# An antibody Fv against a Methanothrix winged helix-turn-helix protein

The target is the ArnR1-like winged helix-turn-helix domain-containing protein from an unclassified Methanothrix.

Target sequence: MVSNRYTKKIYVHILDACSNGAGKTQIVYECNLNFRAFESHMDNLIRAGLIRVETVDCRSHYFTTDKGREVLSRLNALIEMLSL

Starting Fv, with heavy chain (HC) and light chain (LC) each numbered sequentially: VH: QVQLLESGGKLVKPGGSLRLSCAASGFSFFIRGMIWIRQAPGKGLEWISYIGPAGGKAIYADSLMGRFTISRDNAKNSLYLQMNSLRTEDTAVYYCARGPSFLLIWLGTKGPFIHWGQGTLVTVSS VL: DIVMTQSPLSLPVTPGEPASISCRSSQSVLNSFGNNNLEWYLQKPGQSPQLLIYLASNRASGVPDRFSGSGSGTDFTLKISRVEAEDAGVYYCMQNLGFRLTFGGGTKVEIK

Backbone model:
Amino acid sequence: MVSNRYTKKIYVHILDACSNGAGKTQIVYECNLNFRAFESHMDNLIRAGLIRVETVDCRSHYFTTDKGREVLSRLNALIEMLSL
Amino acid sequence: QVQLLESGGKLVKPGGSLRLSCAASGFSFFIRGMIWIRQAPGKGLEWISYIGPAGGKAIYADSLMGRFTISRDNAKNSLYLQMNSLRTEDTAVYYCARGPSFLLIWLGTKGPFIHWGQGTLVTVSS
Amino acid sequence: DIVMTQSPLSLPVTPGEPASISCRSSQSVLNSFGNNNLEWYLQKPGQSPQLLIYLASNRASGVPDRFSGSGSGTDFTLKISRVEAEDAGVYYCMQNLGFRLTFGGGTKVEIK
């Protein structure tokens, strides 16, 4: 099982990168992933309902869902409370 | 690429009202606090207002005396400043700015956290 | 509010010479993550302010390495190792520790 702390931070990076939609190459670059890790993480996020996929011209575009946005918003609010 | 585009600045008579808009793109607007800053001609920079990511926490410079209202629409990625009872001393370039994100700081992102728009000129004159 | 005090107010400089600008805050700008929330901006004539330094010492993208920031807590310095003609303008320090930003009064750098 992958480290819980490392994996959760990667998921949050992906959710942020996909907030306005992103392709695979953009996500891999912005989140500093390898392509194998991308497939595993993205599959987990899709199954959790945090990312949805749209295919246009045989290219996949990944979008953070409303549930994913809520995860980002709640986590941001919690960190703000703990930091100030 | 992060972009902030202010609009709505124009000539207004004293006592008038004006609404400024700021269109945001290239980042997760909904997790960022947003800021208005102004600069009167030949003067320094003055922070005016802050609004939290969810829109519930709004803070103002005391010098505004309750005349301005900051608001946001996260569905439209837009920030607003409603200015009422305008005075000649409100003449300034008004800048929209993206504030910090505590989430991104927690993730280890190392700034810069503040990003500025181009500004829009408000002139209050008889 | 955290008061930011800049000195000098005006700084005439001969091209090729160093320049140094001081910024002092009335309270520490160090946050709970260990960061000094202090930025330096240059506003060239007729332009919007441009970020030079963030977190007291990090150069923003595209900023020449002749610019350096240092300091911690309440005392901060911007240095220009060799001033060039395009460096003319007004320099501001700014603290962003909390939700209220405050700015120094500005330092006008003029090329002699």

All structures and outcomes here come from computational prediction, not from an assay.

## The CDR-H1, CDR-H3 and CDR-L3 loops

Round 1 combines HC F to W at position 27, HC S to D at position 28 and LC F to M at position 99. Compared with the starting design, the first reference, the variant shows a loss of predicted affinity. HC S28 originally hydrogen-bonds to target D16 and S19, so an aspartate here may be repelled by D16. The variant cannot be placed reliably, however, and no single edit can be blamed.

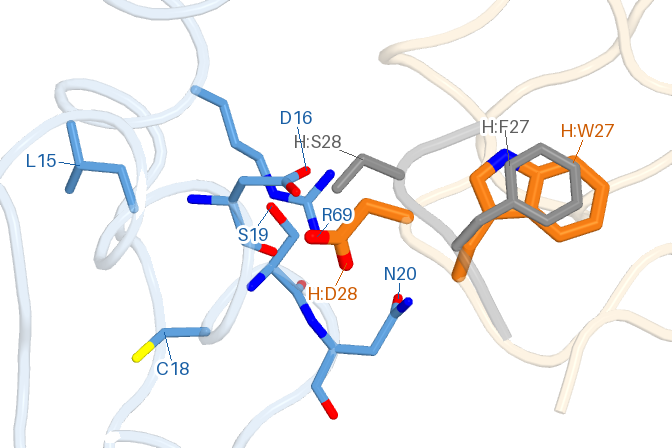
HC S to D at position 28 and F to W at position 27, laid onto the earlier pose, with old side chains gray, new ones orange and target residues, including D16, S19 and N20, blue. Dashes in these pictures mark polar contacts in a single prediction; the text follows the consensus of the predictions, so the two can differ.

In round 2, with HC S to Y at position 101, HC L to M at position 107 and LC F to L at position 99, binding would probably be compromised. In the reference, HC S101 hydrogen-bonds to target N76, and HC L107 rests against target K9, V12 and H13. Either site could be disturbed, but the modelled arrangement is too uncertain to tell.

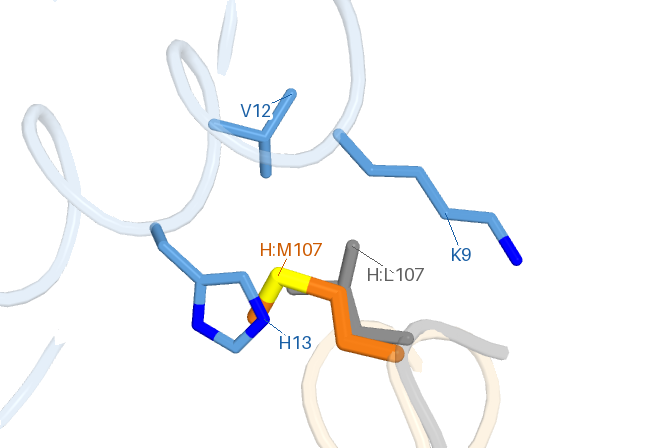
HC L to M at position 107, beside target K9, V12 and H13.

Round 3 makes HC L to I at position 103, and the complex is predicted to be about as tight as the reference, which stays. Isoleucine keeps the contacts with target V12, L72, L75 and N76, including the backbone hydrogen bond to N76, and adds I79. This largely hydrophobic patch appears to accept either isomer.

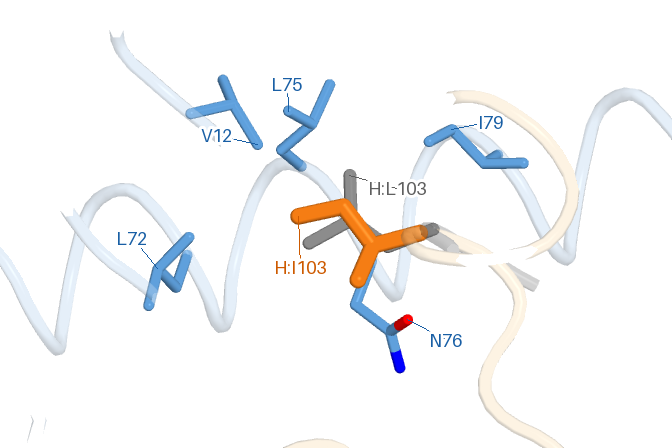
HC L to I at position 103, among target V12, L72, L75, N76 and I79.

With HC F to P at position 102 in round 4, the modelled interaction loses strength. The phenyl ring lies across target I79, E80 and S83, whereas proline only grazes N76 and I79. Uncompensated loss of packing is a likely cause.

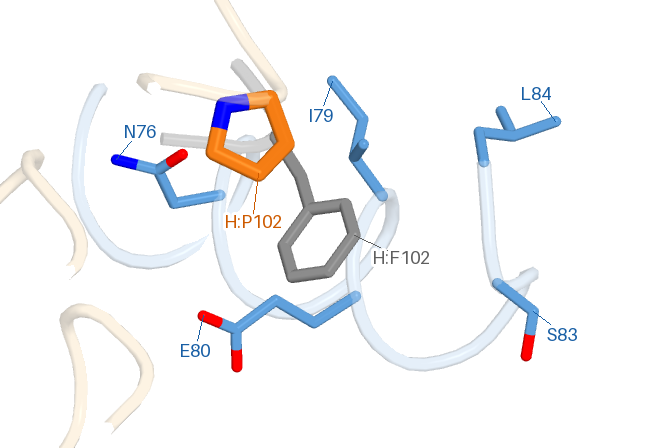
HC F to P at position 102, near target N76, I79, E80 and S83.

The prediction for round 5 is that HC T to E at position 109 strengthens binding. Neither residue holds a steady contact, although HC L104 now meets target D16. A negative charge might suit the target's nearby basic residues, but the contacts do not establish this. The variant becomes the reference.

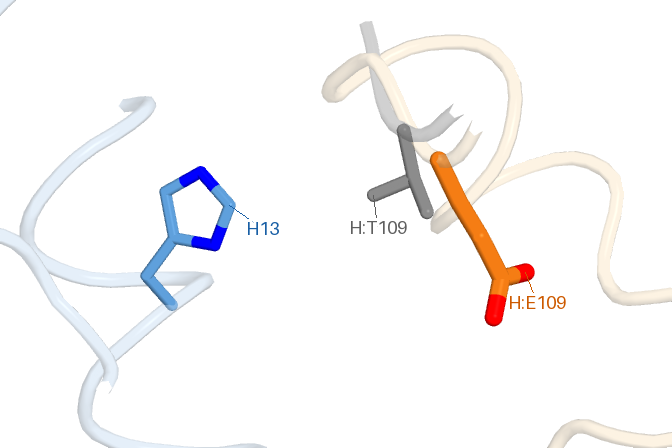
HC T to E at position 109, with target H13.

## Around the target helix from R5 to S19

Round 6 makes HC S to A at position 28, and the binder shows a large loss of predicted affinity against the reference. Alanine lacks the hydroxyl that bonds to target D16 and S19, and no dependable binding geometry emerges. At this stage, the serine seems to anchor CDR-H1.

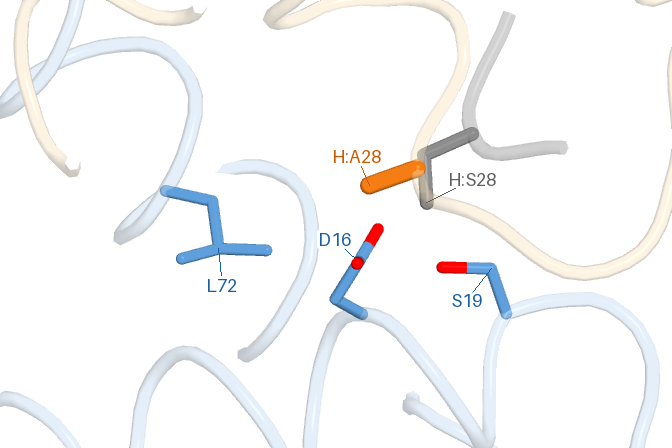
HC S to A at position 28, near target D16, S19 and L72.

In round 7, HC S to A at position 28 comes with HC G to T at position 52 and LC F to H at position 99, and binding would probably suffer. The Fv shifts, and HC A28 contacts target D16 through packing and a backbone hydrogen bond, without the hydroxyl's bonds. HC T52 brushes target E80, while LC H99 loses phenylalanine's faint contact there. The shift may explain why the loss is smaller than with alanine alone.

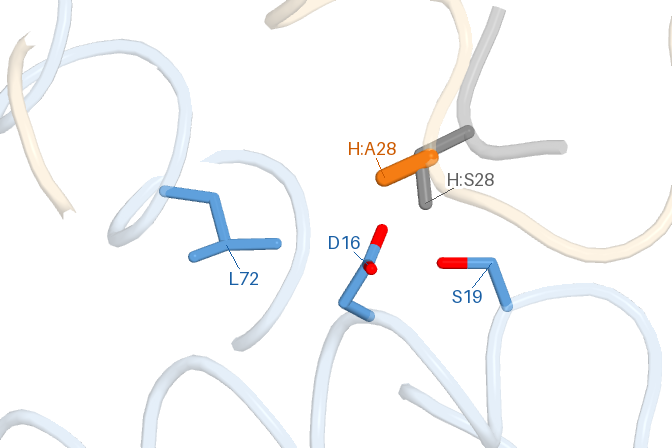
HC S to A at position 28 in the combined variant, with target D16, S19 and L72.

Round 8 makes HC W to F at position 106, giving a complex predicted to be less tight than the reference. Tryptophan spans target K9 and I79. Phenylalanine keeps I79 and gains a backbone hydrogen bond to target R5, but loses K9, and HC S28 also loses hydrogen bonds. The larger ring probably bridges the target's helices better.

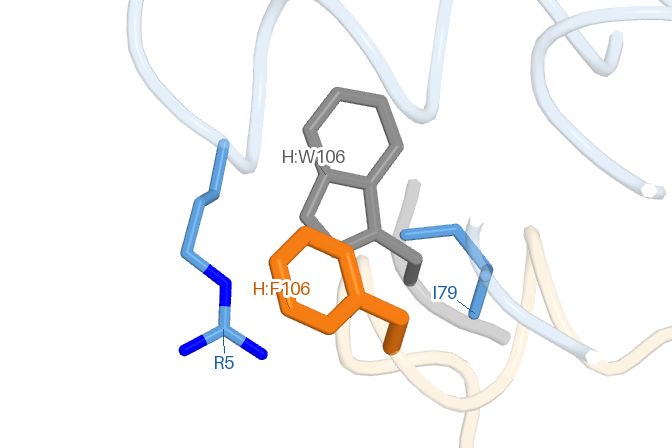
HC W to F at position 106, with target R5 and I79 and the old binder laid onto the new pose.

With HC K to S at position 110 in round 9, the computed interaction loses strength. Neither side chain has a lasting target contact, yet the Fv moves, and HC F102, L103 and W106 part from target S83, L72 and K9, respectively. Lysine may support the loop's shape indirectly.

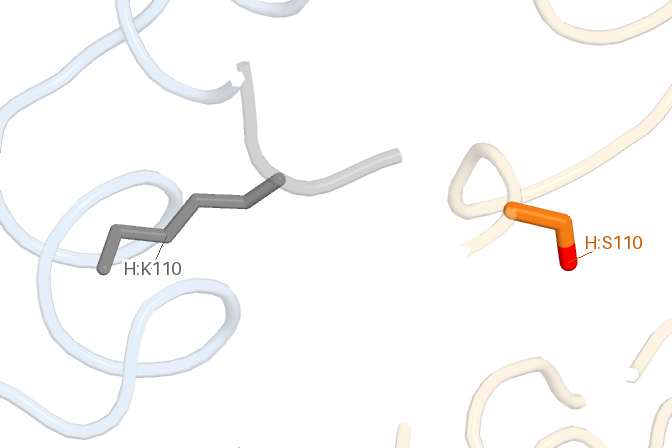
HC K to S at position 110, with the old binder laid onto the new pose and no target residue close enough to draw.

The prediction for round 10 is that HC L to E at position 107 greatly weakens binding. Leucine covers target K9, V12 and H13, while the variant has no trustworthy placement. Despite the nearby lysine, burying a carboxylate against valine plausibly costs more than charge attraction returns.

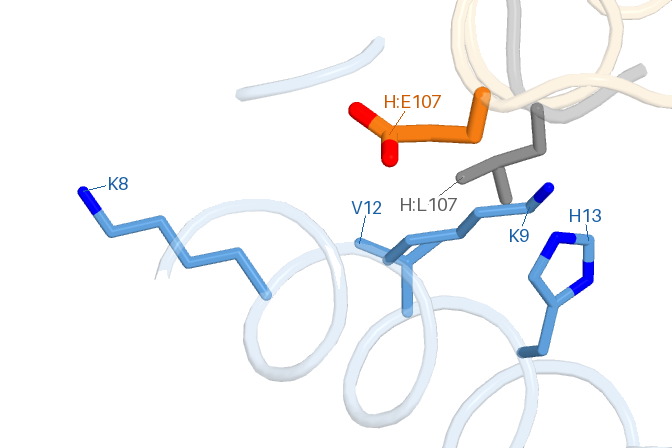
HC L to E at position 107, beside target K8, K9, V12 and H13.

In round 11, the binder carrying HC S to K at position 28 shows lower predicted affinity than the reference. Lysine forms a salt bridge with target D16, but only leans on S19, where serine makes a hydrogen bond. HC F27 loses its backbone bond to target N20, and HC I31 leaves target L72 and N76. The longer side chain seems to buy its ion pair at its neighbours' expense.

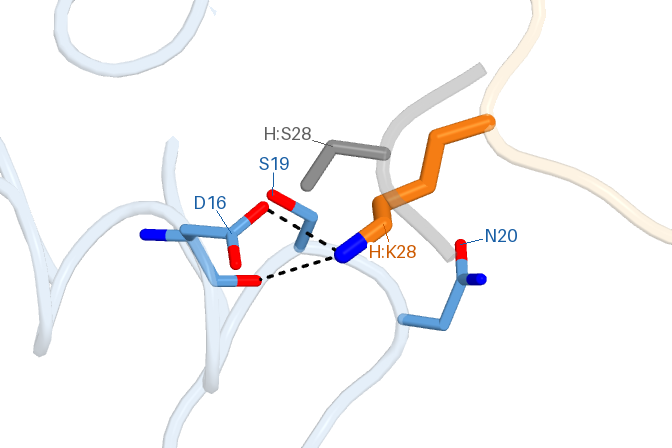
HC S to K at position 28, with target D16, S19 and N20.

## The heavy-chain loops and the target's C-terminal helix

In round 12, with HC R to Y at position 32, HC G to T at position 52 and HC F to P at position 102, binding would probably improve. Unlike the arginine, HC Y32 engages target D16, through both a hydrogen bond and packing. HC T52 has no steady contact, and HC P102 trades phenylalanine's broad packing for a glancing touch on target I79.

The Fv shifts, which may accommodate a proline that was unfavorable alone. Tyrosine is a plausible contributor, but no variant isolates it. All three edits pass into the new reference.

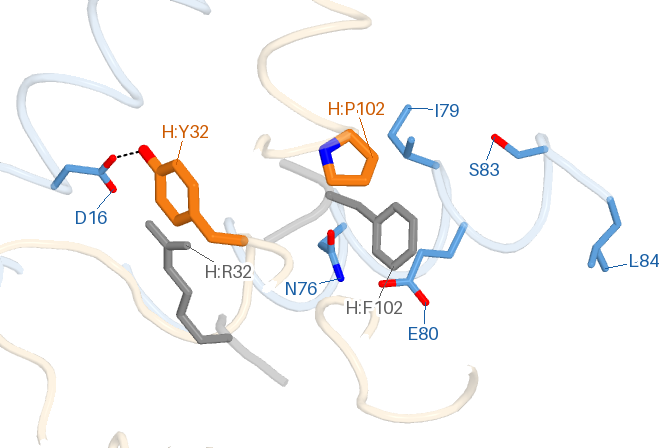
HC F to P at position 102 and R to Y at position 32, with target D16, N76, I79 and E80.

Round 13 combines HC G to L at position 26, HC I to L at position 31 and HC P to L at position 53, and the complex is predicted to be far less tight. In the reference, the HC G26 backbone bonds to target N20, HC I31 sits against target L72 and N76, and HC P53 skims target N76 and E80. Replacing glycine and proline may reshape the loops, but without a credible model of the complex the cause stays open.

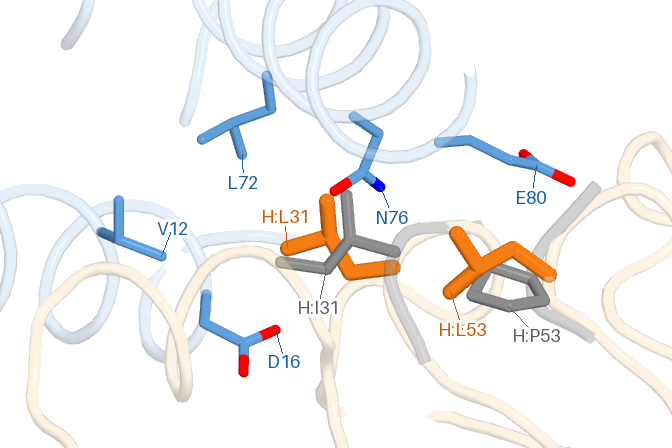
HC I to L at position 31 and P to L at position 53, near target D16, L72, N76 and E80.

With HC G to L at position 55 in round 14, the modelled interaction gains strength. Where glycine holds no contact, leucine nestles against target A77, E80 and M81, and its backbone bonds to E80. HC S28 also recovers hydrogen bonds to target S19 and the D16 backbone that lapsed in round 12. Covering more nonpolar surface probably helps, and this variant becomes the reference.

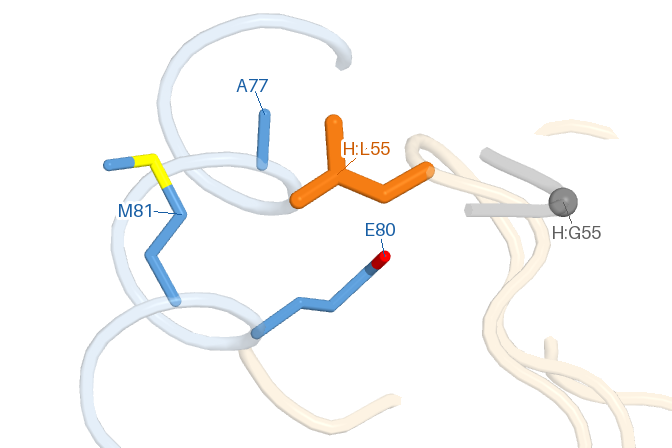
HC G to L at position 55, with target A77, E80 and M81 and the old binder laid onto the new pose.

## The central patch and the rim

Round 15 brings HC S to A at position 28, HC S to N at position 101 and HC L to I at position 103, which together leave predicted binding about as it is. The serines' side-chain bonds to target D16, S19 and N76 disappear, though HC A28 keeps its packing and backbone bond with D16. HC I103 adds contacts with target L72 and I79. Those gains may offset the losses, or the broader interface may now depend less on HC S28. The reference stays.

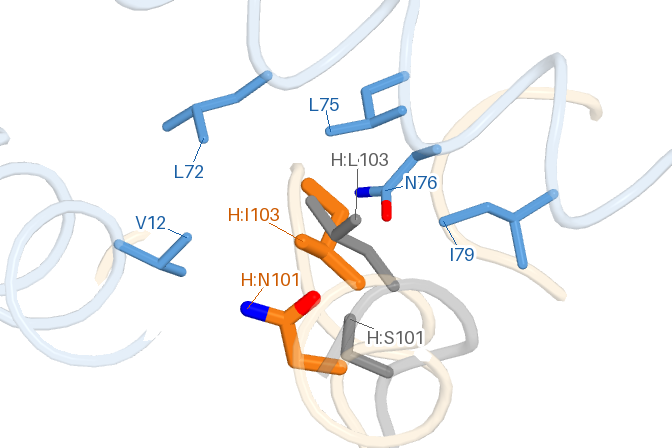
HC L to I at position 103 and S to N at position 101, among target V12, L72, L75, N76 and I79.

In round 16, the binder carrying LC F to H at position 99 shows essentially no change in predicted affinity. Histidine gives up phenylalanine's contact with target L84, which HC W106 picks up, perhaps in compensation. The edit is not carried forward.

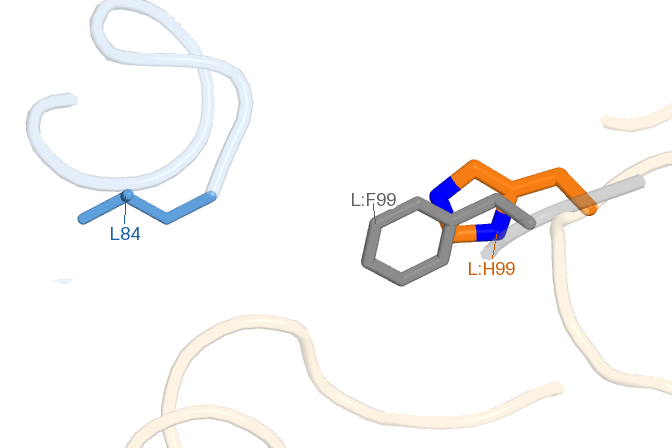
LC F to H at position 99, beside target L84.

## The interface as a whole

The best design is the round 14 variant. Its edits are all on HC: R to Y at position 32, G to T at position 52, G to L at position 55, F to P at position 102 and T to E at position 109. Its predicted binding is far better than that of the starting design, with moderate confidence in the modelled interface.

Final Fv: VH: QVQLLESGGKLVKPGGSLRLSCAASGFSFFIYGMIWIRQAPGKGLEWISYITPALGKAIYADSLMGRFTISRDNAKNSLYLQMNSLRTEDTAVYYCARGPSPLLIWLGEKGPFIHWGQGTLVTVSS VL: DIVMTQSPLSLPVTPGEPASISCRSSQSVLNSFGNNNLEWYLQKPGQSPQLLIYLASNRASGVPDRFSGSGSGTDFTLKISRVEAEDAGVYYCMQNLGFRLTFGGGTKVEIK

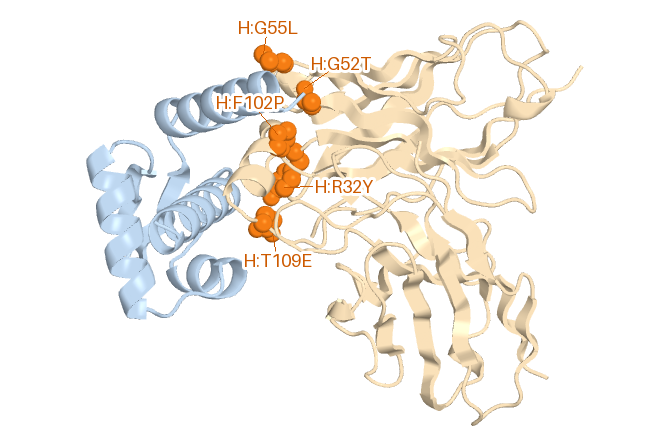
The whole final complex, with the target pale blue, the binder pale orange and side chains that differ from the start as orange spheres.

The predictions favor a hydrophobic CDR-H3 laid across the target's helices. That means leucine or isoleucine at HC 103 against target L75 and N76, tryptophan at HC 106 against target I79, and leucine at HC 107 along target R5, K8 and K9. Leucine at HC 55 extends this coverage to target A77 and M81.

They also favor neutral hydrogen-bond donors around target D16: serine at HC 28 and, with less direct evidence, tyrosine at HC 32. Glutamate suits HC 109, which in the final model reaches target K9 and H13. HC T52 and P102 both end up against target E80, but are supported only as part of a combination.

The predictions disfavor lysine and possibly aspartate at HC 28, phenylalanine at HC 106, glutamate at HC 107, serine at HC 110, and simultaneous leucines at HC 26, 31 and 53. Alanine at HC 28 and proline at HC 102 depend on context: each is costly alone in an earlier design, yet tolerated alongside certain other edits.